# Fitting an antibody Fv to a bacterial PqqD family protein

This site on a bacterial HPr-rel-A system PqqD family protein posed a mixed chemical problem. A strand offered backbone groups for hydrogen bonding, while the neighbouring helices placed hydrophobic side chains beside acids and amides. A binder had to cover the greasy surface without leaving those polar groups stripped of water and short of partners.

All structures and binding outcomes here were predicted computationally, and none was measured in an experiment.

Target sequence: MDNNQSKQGQSVALPKADVLMRLALSDSGFVFDPVTGNSFTVNGSGLAILRRLQQQGSDLAGTVASLCEEFDVEAMAAERDVIEFANLLRNAFK

Starting Fv: VH: QVQLQESGPGLVKPSQTLSLTCSFSGFSLSTSGMGVGWIRQPSGKGLEWLAYIQSHDFINYNPSLKSRLTISKDTSKNQVSLKITSVTAADTAVYFCARLDDNYFDYWGQGTLVTVSS VL: DIQMTQSTSSLSASVGDRVTITCRASQRIDNYLAWYQQKPGKAVKLLIYYASSLHSGVPSRFSGSGSGTDYTLTISSLQQEDFATYFCQQAFQTHLTFGQGTKLEIK

Structure prediction before any mutation:
């Protein structure tokens, strides 16, 4: 299988804290960016990551630690999950 | 090999709910950046994006249709489903599912025709 | 919403011709643009992504260029199998939109 499936170079950069802090989040997983007018939804795991990114000021280590404290997950798996989710957010806020 | 296949009812009566399923292989929705989207094409017309779903149920809908659309996934079955409520003749189209990679649709199914008719 | 306009709805050319198809966005999309090929009775194919990157398996006679709001797809030497409808799509917003298509007819 072709191992170059992504259409972009994989660059892992967490969103800036000020972009994250402006987002309106609901308990249902609805997300609204009042600056761009864009909206999307996420499930419980996405919402958990997003809230921790907000709380930790977009700090990877702090976000992973917070997720591991709340949930029964391994740190390496949580880190991979946060990085993967951050890539989705970056596409949403170009 | 990446493959996607649409399945649907063929014929739906007005006011009913249209349900579509995309079955895929050769990738997983837990892979970073990967998703599945739905696009439709009325006969002789252009392409209209409907919705997509990615990991963590990261979901987006076409704003003009959002109130009628529901997209969901079953990762254990490699399936994505789309529902369109309260259909009318304007919903008659060929429906495609396609893999979404970084907002580009790189592999498409062959499409399935849905006709809304009394 | 970003509207994508393909000003030419239909175009005829001969095998061997160099053909260009244009696409204009209603605002800057910073090269987040794809080109697709649709042939009757066939699955749609991605040709070009990020304005100029050739998708795997696409013949090298296809190329993309442009910036800002104005983008082109070029077929350097038209082949019989290239008769199809071509769509552009912006990938800049999470709300994705397509151009209305340009049908290429081969004489």
């Amino acid at each position: 299988m072709d191992n170059n499936q992504s259409k972009q170079g994989q660059s892992v950069a967490l969103p800036k804290a000020d972009v994250l802090m402006r987002l309106a989040l609901s308990d249902s997983g609805f997300v609204f960016d009042p600056v761009t007018g864009n909206s999307f939804t996420v499930n419980g795991s996405g919402l958990a990551i997003l809230r921790r990114l907000q709380q930790q000021g977009s700090d990877l280590a702090g976000t992973v630690a917070s997720l591991c404290e709340e949930f029964d997950v391994e740190a390496m798996a949580a880190e991979r999950d946060v990085i993967e989710f951050a890539n989705l957010l970056r596409n949403a806020f170009k | 090999q990446v493959q996607l296949q649409e399945s649907g009812p063929g014929l739906v009566k007005p006011s009913q709910t249209l349900s579509l399923t995309c079955s895929f292989s050769g990738f997983s929705l837990s892979t970073s950046g990967m998703g599945v989207g739905w696009i439709r094409q009325p006969s002789g017309k252009g392409l209209e994006w409907l919705a997509y779903i990615q990991s963590h149920d990261f979901i987006n809908y076409n704003p003009s249709l959002k109130s009628r659309l529901t997209i969901s996934k079953d990762t254990s079955k490699n399936q994505v489903s789309l529902k369109i409520t309260s259909v009318t003749a304007a919903d008659t189209a060929v429906y495609f599912c396609a893999r979404l990679d970084d907002n580009y649709f790189d592999y498409w199914g062959q499409g399935t025709l849905v006709t809304v008719s009394s | 919403d970003i509207q994508m306009t393909q000003s030419t709805s239909s175009l005829s050319a001969s095998v061997g011709d160099r053909v260009t198809i244009t696409c204009r966005a209603s605002q800057r999309i910073d090269n987040y643009l794809a080109w697709y090929q649709q042939k009757p009775g066939k699955a749609v194919k991605l040709l070009i992504y990020y304005a100029s990157s050739l998708h795997s398996g696409v013949p090298s006679r296809f190329s993309g260029s442009g910036s800002g709001t104005d983008y082109t797809l070029t077929i350097s030497s038209l082949q019989q199998e290239d008769f199809a409808t071509y769509f552009c799509q912006q990938a800049f917003q999470t709300h994705l939109t397509f151009g209305q298509g340009t049908k290429l007819e081969i004489k």

HC and LC mark residues of the antibody's heavy and light chains, numbered sequentially along each chain and not by an antibody convention.

In the starting model, CDR-H2 made backbone hydrogen bonds to target Thr41 and Asn43 and laid its side chains against the strand and helices. CDR-H3 reached target Lys7 and Asn91, and the light chain met target Lys94. Each variant was built on the reference, meaning the best design up to that point, and compared with it.

## 1. HC position 26

Asparagine in place of HC Gly26, in CDR-H1, left the modelled interface essentially unchanged. Neither residue made a lasting contact with the target, so the added amide apparently had nothing to work with. The starting design remained the reference.

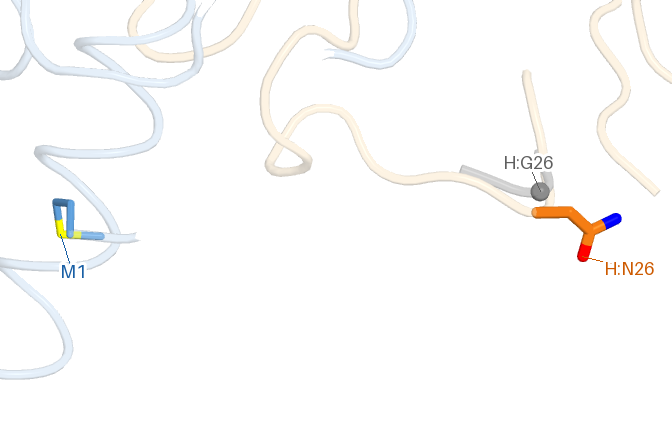
Asparagine (orange) in place of HC Gly26 (gray), with target Met1 (blue), in the colours used for all close-ups. Throughout, dashed lines are the polar contacts of just the one model drawn; some don't hold up in repeat predictions, and the text doesn't count them.

## 2. HC position 56

With phenylalanine in place of HC His56, in CDR-H2, the modelled interface improved, and this variant became the reference. Histidine had rested against target Ser45, Gly46, Ile49 and Phe85 and hydrogen-bonded to Asp81. Phenylalanine kept that packing and the backbone bond to target Asn43, but traded the Asp81 bond for packing against Asp81 and Glu84. Next door, HC Ser55 gained a hydrogen bond to target Glu84. A larger, nonpolar ring probably suited the surface around target Ile49 and Phe85 well enough to outweigh the lost bond.

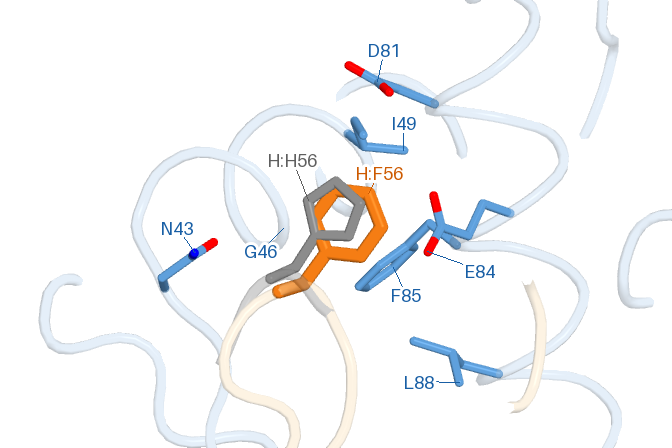
Phenylalanine in place of HC His56, with target Asn43, Ile49, Asp81, Glu84 and Phe85.

## 3. HC positions 32, 55 and 99, LC position 91

This variant put phenylalanine in place of HC Ser32, arginine in place of HC Ser55, leucine in place of HC Arg99 and arginine in place of LC Ala91. The calculation strongly disfavored it, and none of the mutations was kept.

In the reference, HC Ser32 in CDR-H1 had grazed target Glu84 and Asn87, and HC Ser55 had bonded to Glu84. HC Arg99 in CDR-H3 had sat near the like charge of target Lys7, while LC Ala91 in CDR-L3 had bonded through its backbone to target Lys94. The variant could not be placed reliably on the target. Crowding, or a new positive charge near Lys94, may have contributed, but no single mutation could be blamed.

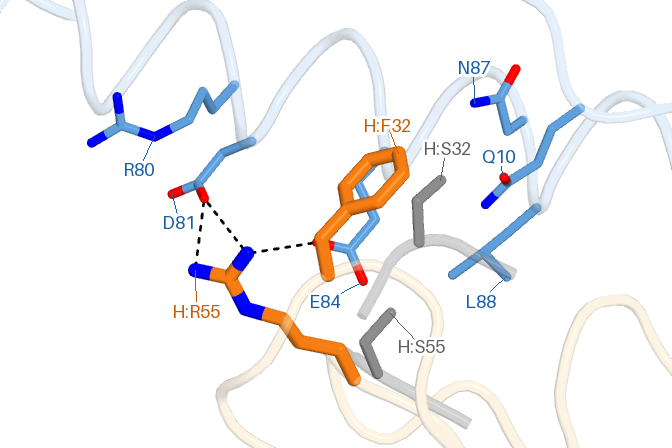
Phenylalanine in place of HC Ser32 and arginine in place of HC Ser55, with target Arg80, Asp81, Glu84, Asn87 and Leu88.

## 4. LC position 55

Glutamine in place of LC His55, in CDR-L2, made no appreciable difference to the calculation, and the reference stood. Histidine had only brushed target Lys7, and glutamine made no persistent contact, suggesting that the touch was worth little.

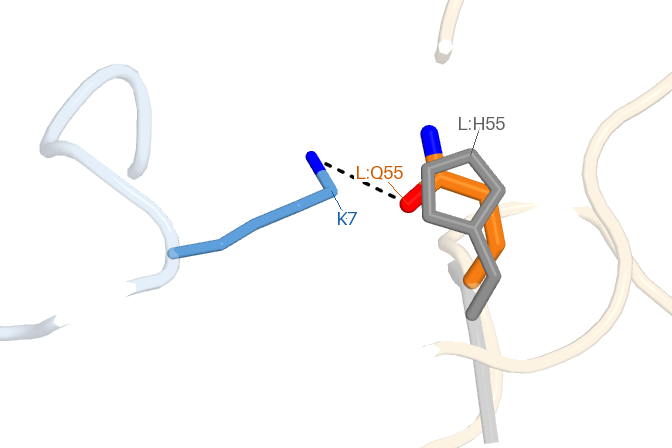
Glutamine in place of LC His55, with target Lys7.

## 5. HC position 60

With histidine in place of HC Asn60, in CDR-H2, the modelled interface deteriorated, so asparagine stayed. Its hydrogen bond to the backbone of target Ser39 gave way in the variant to ring packing against target Phe40, and HC Phe58 additionally reached target Phe85 and Leu89. The bulkier ring may have fitted poorly beside the strand, with the extra packing failing to repay the lost bond.

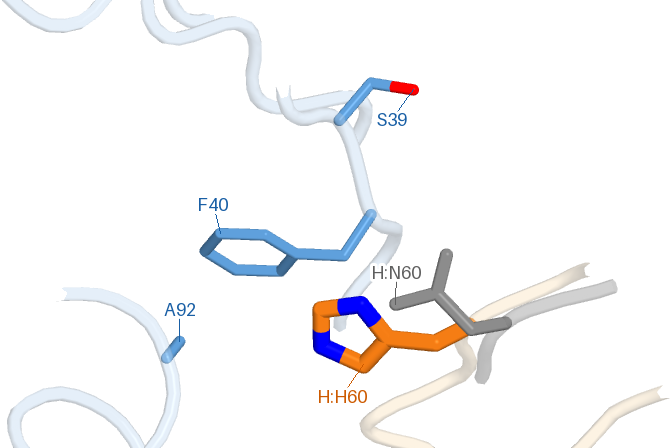
Histidine in place of HC Asn60, with target Ser39, Phe40 and Ala92.

## 6. HC positions 57 and 103

Asparagine in place of HC Asp57, together with leucine in place of HC Asn103, was disfavored by the calculation and set aside. In CDR-H2, HC Asn57 lay against target Asn43 as the aspartate had. In CDR-H3, leucine touched target Asn91 but could not reproduce asparagine's hydrogen bond to it. HC Asp101 also lost its salt bridge to target Lys7, although HC Phe56 and Phe58 gained hydrophobic contacts. The polar losses were a plausible cause, but the effects of the two mutations could not be separated.

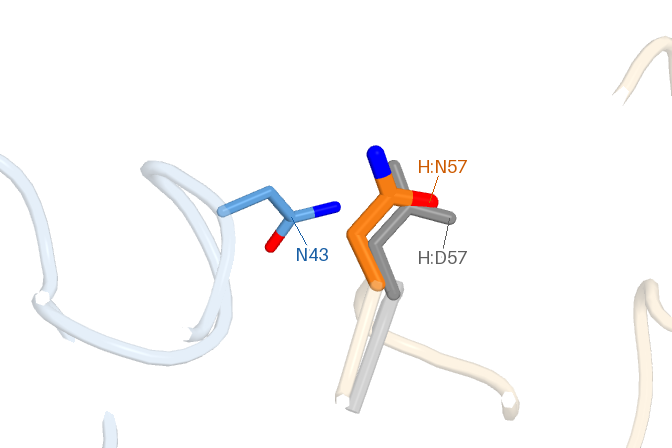
Asparagine in place of HC Asp57, with target Asn43.

## 7. LC position 55

Methionine in place of LC His55 was neither favored nor disfavored, and histidine was retained. The flexible, nonpolar side chain skimmed target Lys7 just as histidine had, consistent with a tolerant position at the rim.

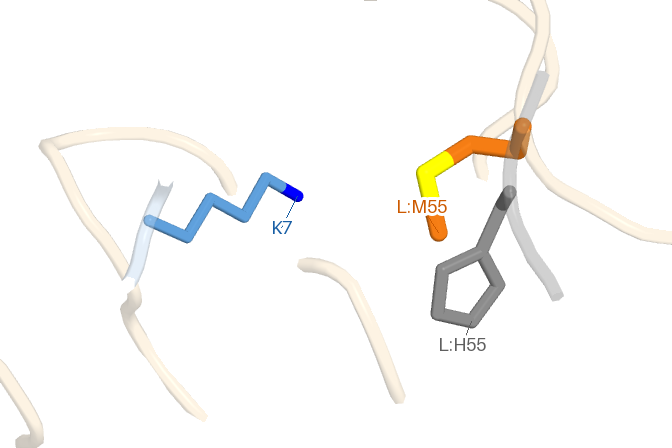
Methionine in place of LC His55, with target Lys7.

## 8. HC position 55, LC position 32

With arginine in place of HC Ser55 and tryptophan in place of LC Tyr32, the modelled interface deteriorated, and neither was carried forward. Arginine replaced serine's hydrogen bond to target Glu84 with salt bridges to Asp81 and Glu84. In CDR-L1, tryptophan leaned on target Lys94 as tyrosine had, and elsewhere HC Phe56 gained contact with target Leu88.

These contacts did not explain the result. Surface salt bridges often fail to repay the cost of desolvating and ordering a long side chain, but the larger light-chain ring could equally have been responsible.

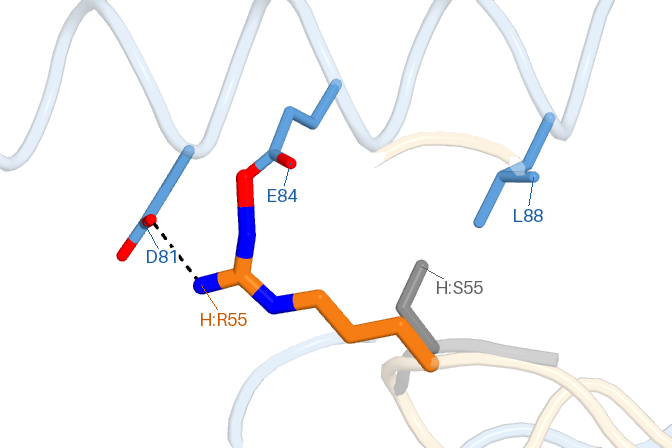
Arginine in place of HC Ser55, with target Asp81, Glu84 and Leu88.

## 9. HC position 56

Aspartate in place of HC Phe56 was heavily disfavored, and phenylalanine stayed. No dependable model of the complex emerged. Judging from the reference, the mutation removed the ring covering target Ile49 and Phe85 and would have brought a negative charge close to target Asp81 and Glu84, probably adding repulsion to lost packing.

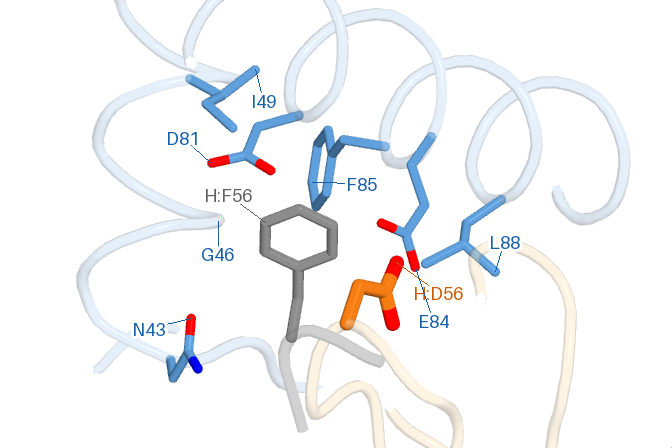
Aspartate in place of HC Phe56, superimposed on the reference pose, with target Ile49, Asp81, Glu84 and Phe85.

## 10. LC position 92

Leucine in place of LC Phe92, in CDR-L3, was favored by the calculation and entered the reference. Both side chains lay against target Lys94, so that contact did not require an aromatic ring. Elsewhere, HC Asp101 stopped packing against target Lys7. Neither observation accounted for the gain.

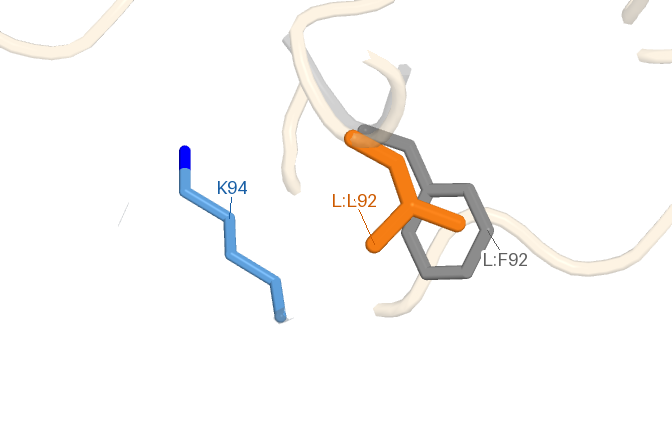
Leucine in place of LC Phe92, with target Lys94.

## 11. HC position 56

With valine in place of HC Phe56, the modelled interface deteriorated sharply, and the reference was unchanged. The Fv's position on the target became uncertain. Because valine is nonpolar and uncharged, hydrophobicity alone seemed insufficient here. Its short, branched side chain probably could not span the space between target Ile49 and Phe85 as the rings of histidine and phenylalanine had.

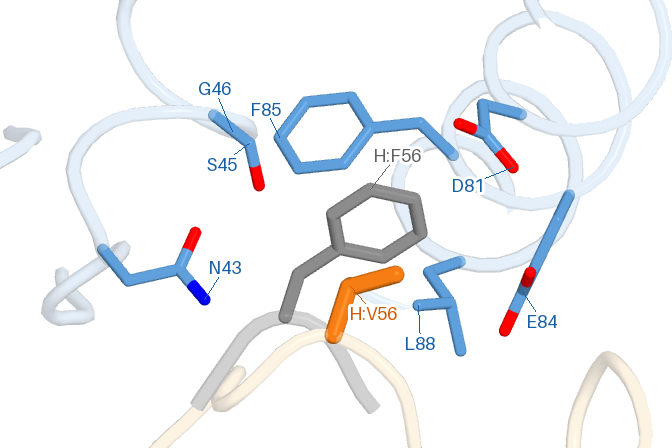
Valine in place of HC Phe56, with target Asn43, Ser45, Asp81, Glu84 and Phe85.

## 12. HC position 58

Isoleucine in place of HC Phe58, in CDR-H2, was disfavored and dropped. Phenylalanine had covered target Phe40, Val42 and Leu88, a hydrophobic patch bridging strand and helix. Isoleucine reached the same residues plus Phe85, but the Fv shifted, bringing HC Phe56 against target Leu88 and LC Thr94 against target Asn38. The added contacts may have reflected an adjustment to a side chain that fitted less well than the flat ring.

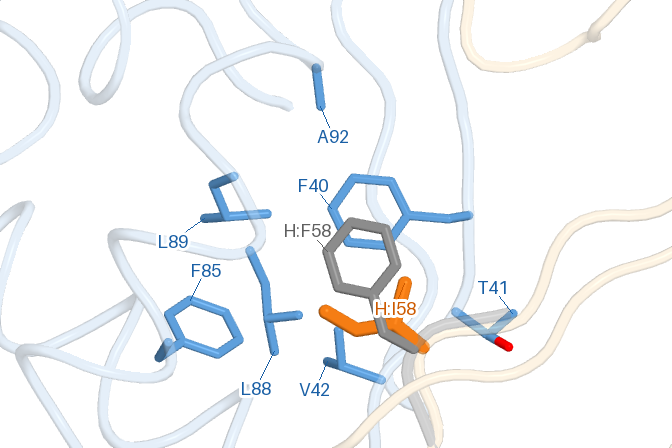
Isoleucine in place of HC Phe58, with target Phe40, Val42, Phe85 and Leu88.

## 13. HC position 101, LC position 93

Tyrosine in place of HC Asp101 and asparagine in place of LC Gln93 together improved the modelled interface, and both joined the reference. In CDR-H3, aspartate had touched target Met1 and formed a salt bridge with Lys7, whereas tyrosine found no regular partner. In CDR-L3, asparagine lightly met target Asn38, where glutamine had made no stable contact. HC Asn103 also gained a hydrogen bond to the backbone of target Asn91. Neither mutation could be credited alone, but the Lys7 salt bridge appeared dispensable in this setting.

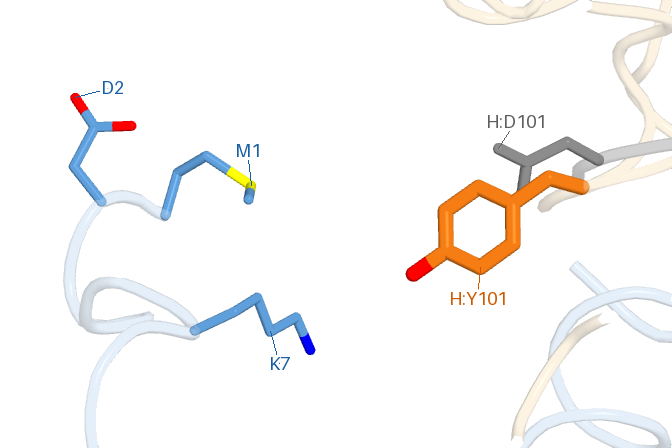
Tyrosine in place of HC Asp101, with target Met1, Asp2 and Lys7.

## 14. LC position 55

Glutamine in place of LC His55, now on the updated reference, came out about level and was not adopted. Histidine no longer held a target contact, while glutamine lay against target Met1, as did HC Tyr104 and LC Tyr49. Chain ends are often mobile, which may be why these contacts counted for little.

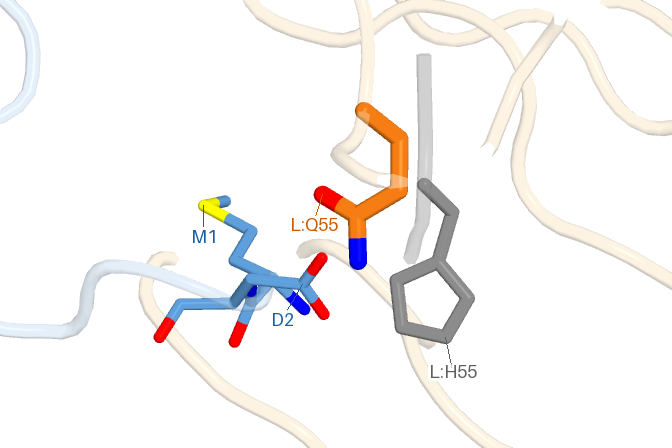
Glutamine in place of LC His55, with target Met1 and Asp2.

## 15. HC position 59

Threonine in place of HC Ile59, in CDR-H2, left the modelled interface much as it was, and the reference held. Both residues paired with target Thr41 through a hydrogen bond between backbones, which presumably made the exchange of one branched side chain for another unimportant.

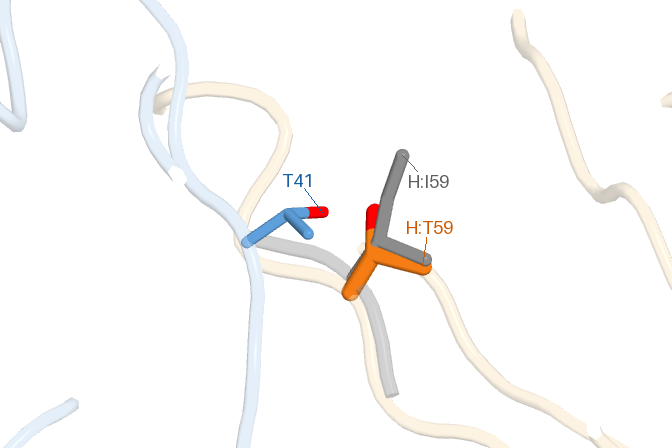
Threonine in place of HC Ile59, with target Thr41.

## 16. HC positions 33, 59 and 60, LC position 91

This variant put histidine in place of HC Gly33, histidine in place of HC Ile59, serine in place of HC Asn60 and tryptophan in place of LC Ala91. The calculation favored it, and all four mutations passed into the reference.

In CDR-H1, HC His33 exchanged glycine's faint contact with target Glu84 for one with Asn87. HC His59 kept the backbone bond to target Thr41 and added packing against it, while HC Ser60 merely grazed target Ser39, where asparagine had made a hydrogen bond. LC Trp91 kept its backbone bond to target Lys94 and also packed against that residue, whose long aliphatic stem is a natural partner for an indole.

Elsewhere, HC Ser32 and Phe56 reached target Leu88, and the backbone of LC Leu92 bonded to target Lys94. Hydrogen bonds from HC Ser55 to target Glu84 and from HC Lys66 to target Ser39 disappeared, as did the contact of HC Phe56 with target Gly46. The new packing plausibly outweighed these losses, though the gain could be assigned only to the combination.

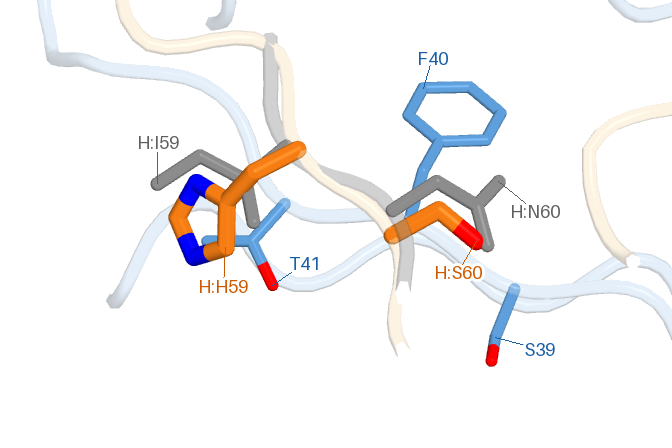
Histidine in place of HC Ile59 and serine in place of HC Asn60, with target Ser39, Phe40 and Thr41.

## 17. HC position 58

Histidine in place of HC Phe58 was strongly disfavored by the calculation, and phenylalanine remained. The variant yielded no trustworthy binding geometry. Imidazole is flat but polar, and target Phe40, Val42 and Leu88 probably offered its nitrogens nothing in exchange for lost water.

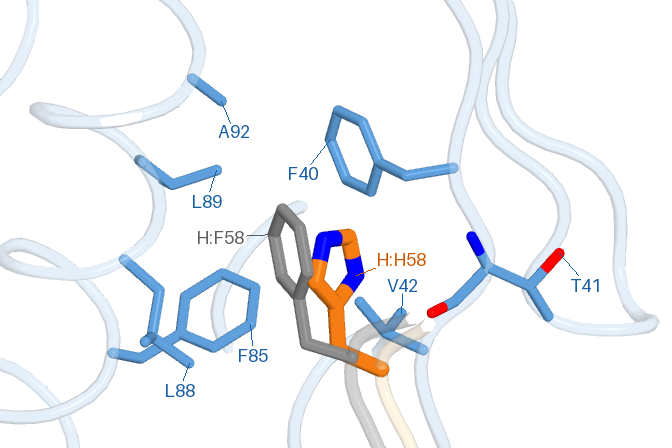
Histidine in place of HC Phe58, superimposed on the reference pose, with target Phe40, Val42, Phe85 and Leu88.

## What the target asked of a binder

Variant 16, which also carried the mutations of variants 2, 10 and 13, was the best overall. Its interface was confidently predicted and strongly favored over that of the starting Fv.

Final Fv: VH: QVQLQESGPGLVKPSQTLSLTCSFSGFSLSTSHMGVGWIRQPSGKGLEWLAYIQSFDFHSYNPSLKSRLTISKDTSKNQVSLKITSVTAADTAVYFCARLYDNYFDYWGQGTLVTVSS VL: DIQMTQSTSSLSASVGDRVTITCRASQRIDNYLAWYQQKPGKAVKLLIYYASSLHSGVPSRFSGSGSGTDYTLTISSLQQEDFATYFCQQWLNTHLTFGQGTKLEIK

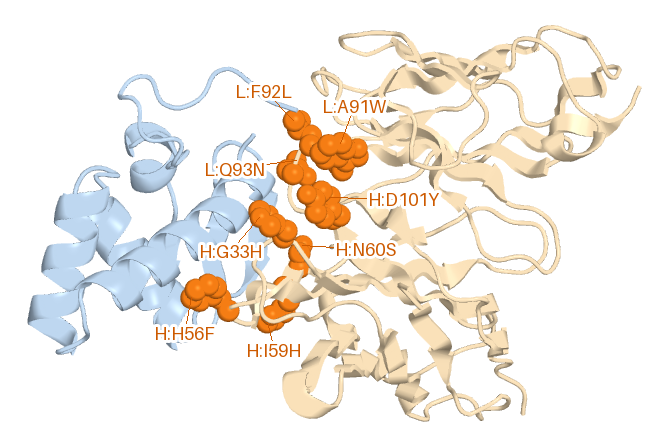
The final complex, with the target in pale blue, the Fv in pale orange and side chains that differ from the start as orange spheres.

Above all, the predictions favored nonpolar aromatic rings in CDR-H2: HC Phe56 against target Ile49 and Phe85, and HC Phe58 over target Phe40, Val42 and Leu88. Backbone bonds from HC 56 to target Asn43 and from HC 59 to target Thr41 aligned this loop, with some freedom in the side chain at HC 59.

Around that core, the favored design kept polar HC Asp102 and Asn103 bonded to target Asn91. LC Tyr32, Trp91 and Leu92 gathered around target Lys94, with leucine preferred to phenylalanine at LC 92, while LC Thr94 and His95 bonded to target Asn38 and Ser39. Contacts with target Met1 and Lys7 seemed to matter little.

The predictions argued against short or charged replacements like valine and aspartate at HC 56, a branched or polar residue at HC 58, and histidine at HC 60. Both combinations containing HC Arg55 were also disfavored, so pairing with the target's acids was no assurance of a gain. What the calculation most consistently favored was keeping the hydrophobic surface covered by rings of matching shape.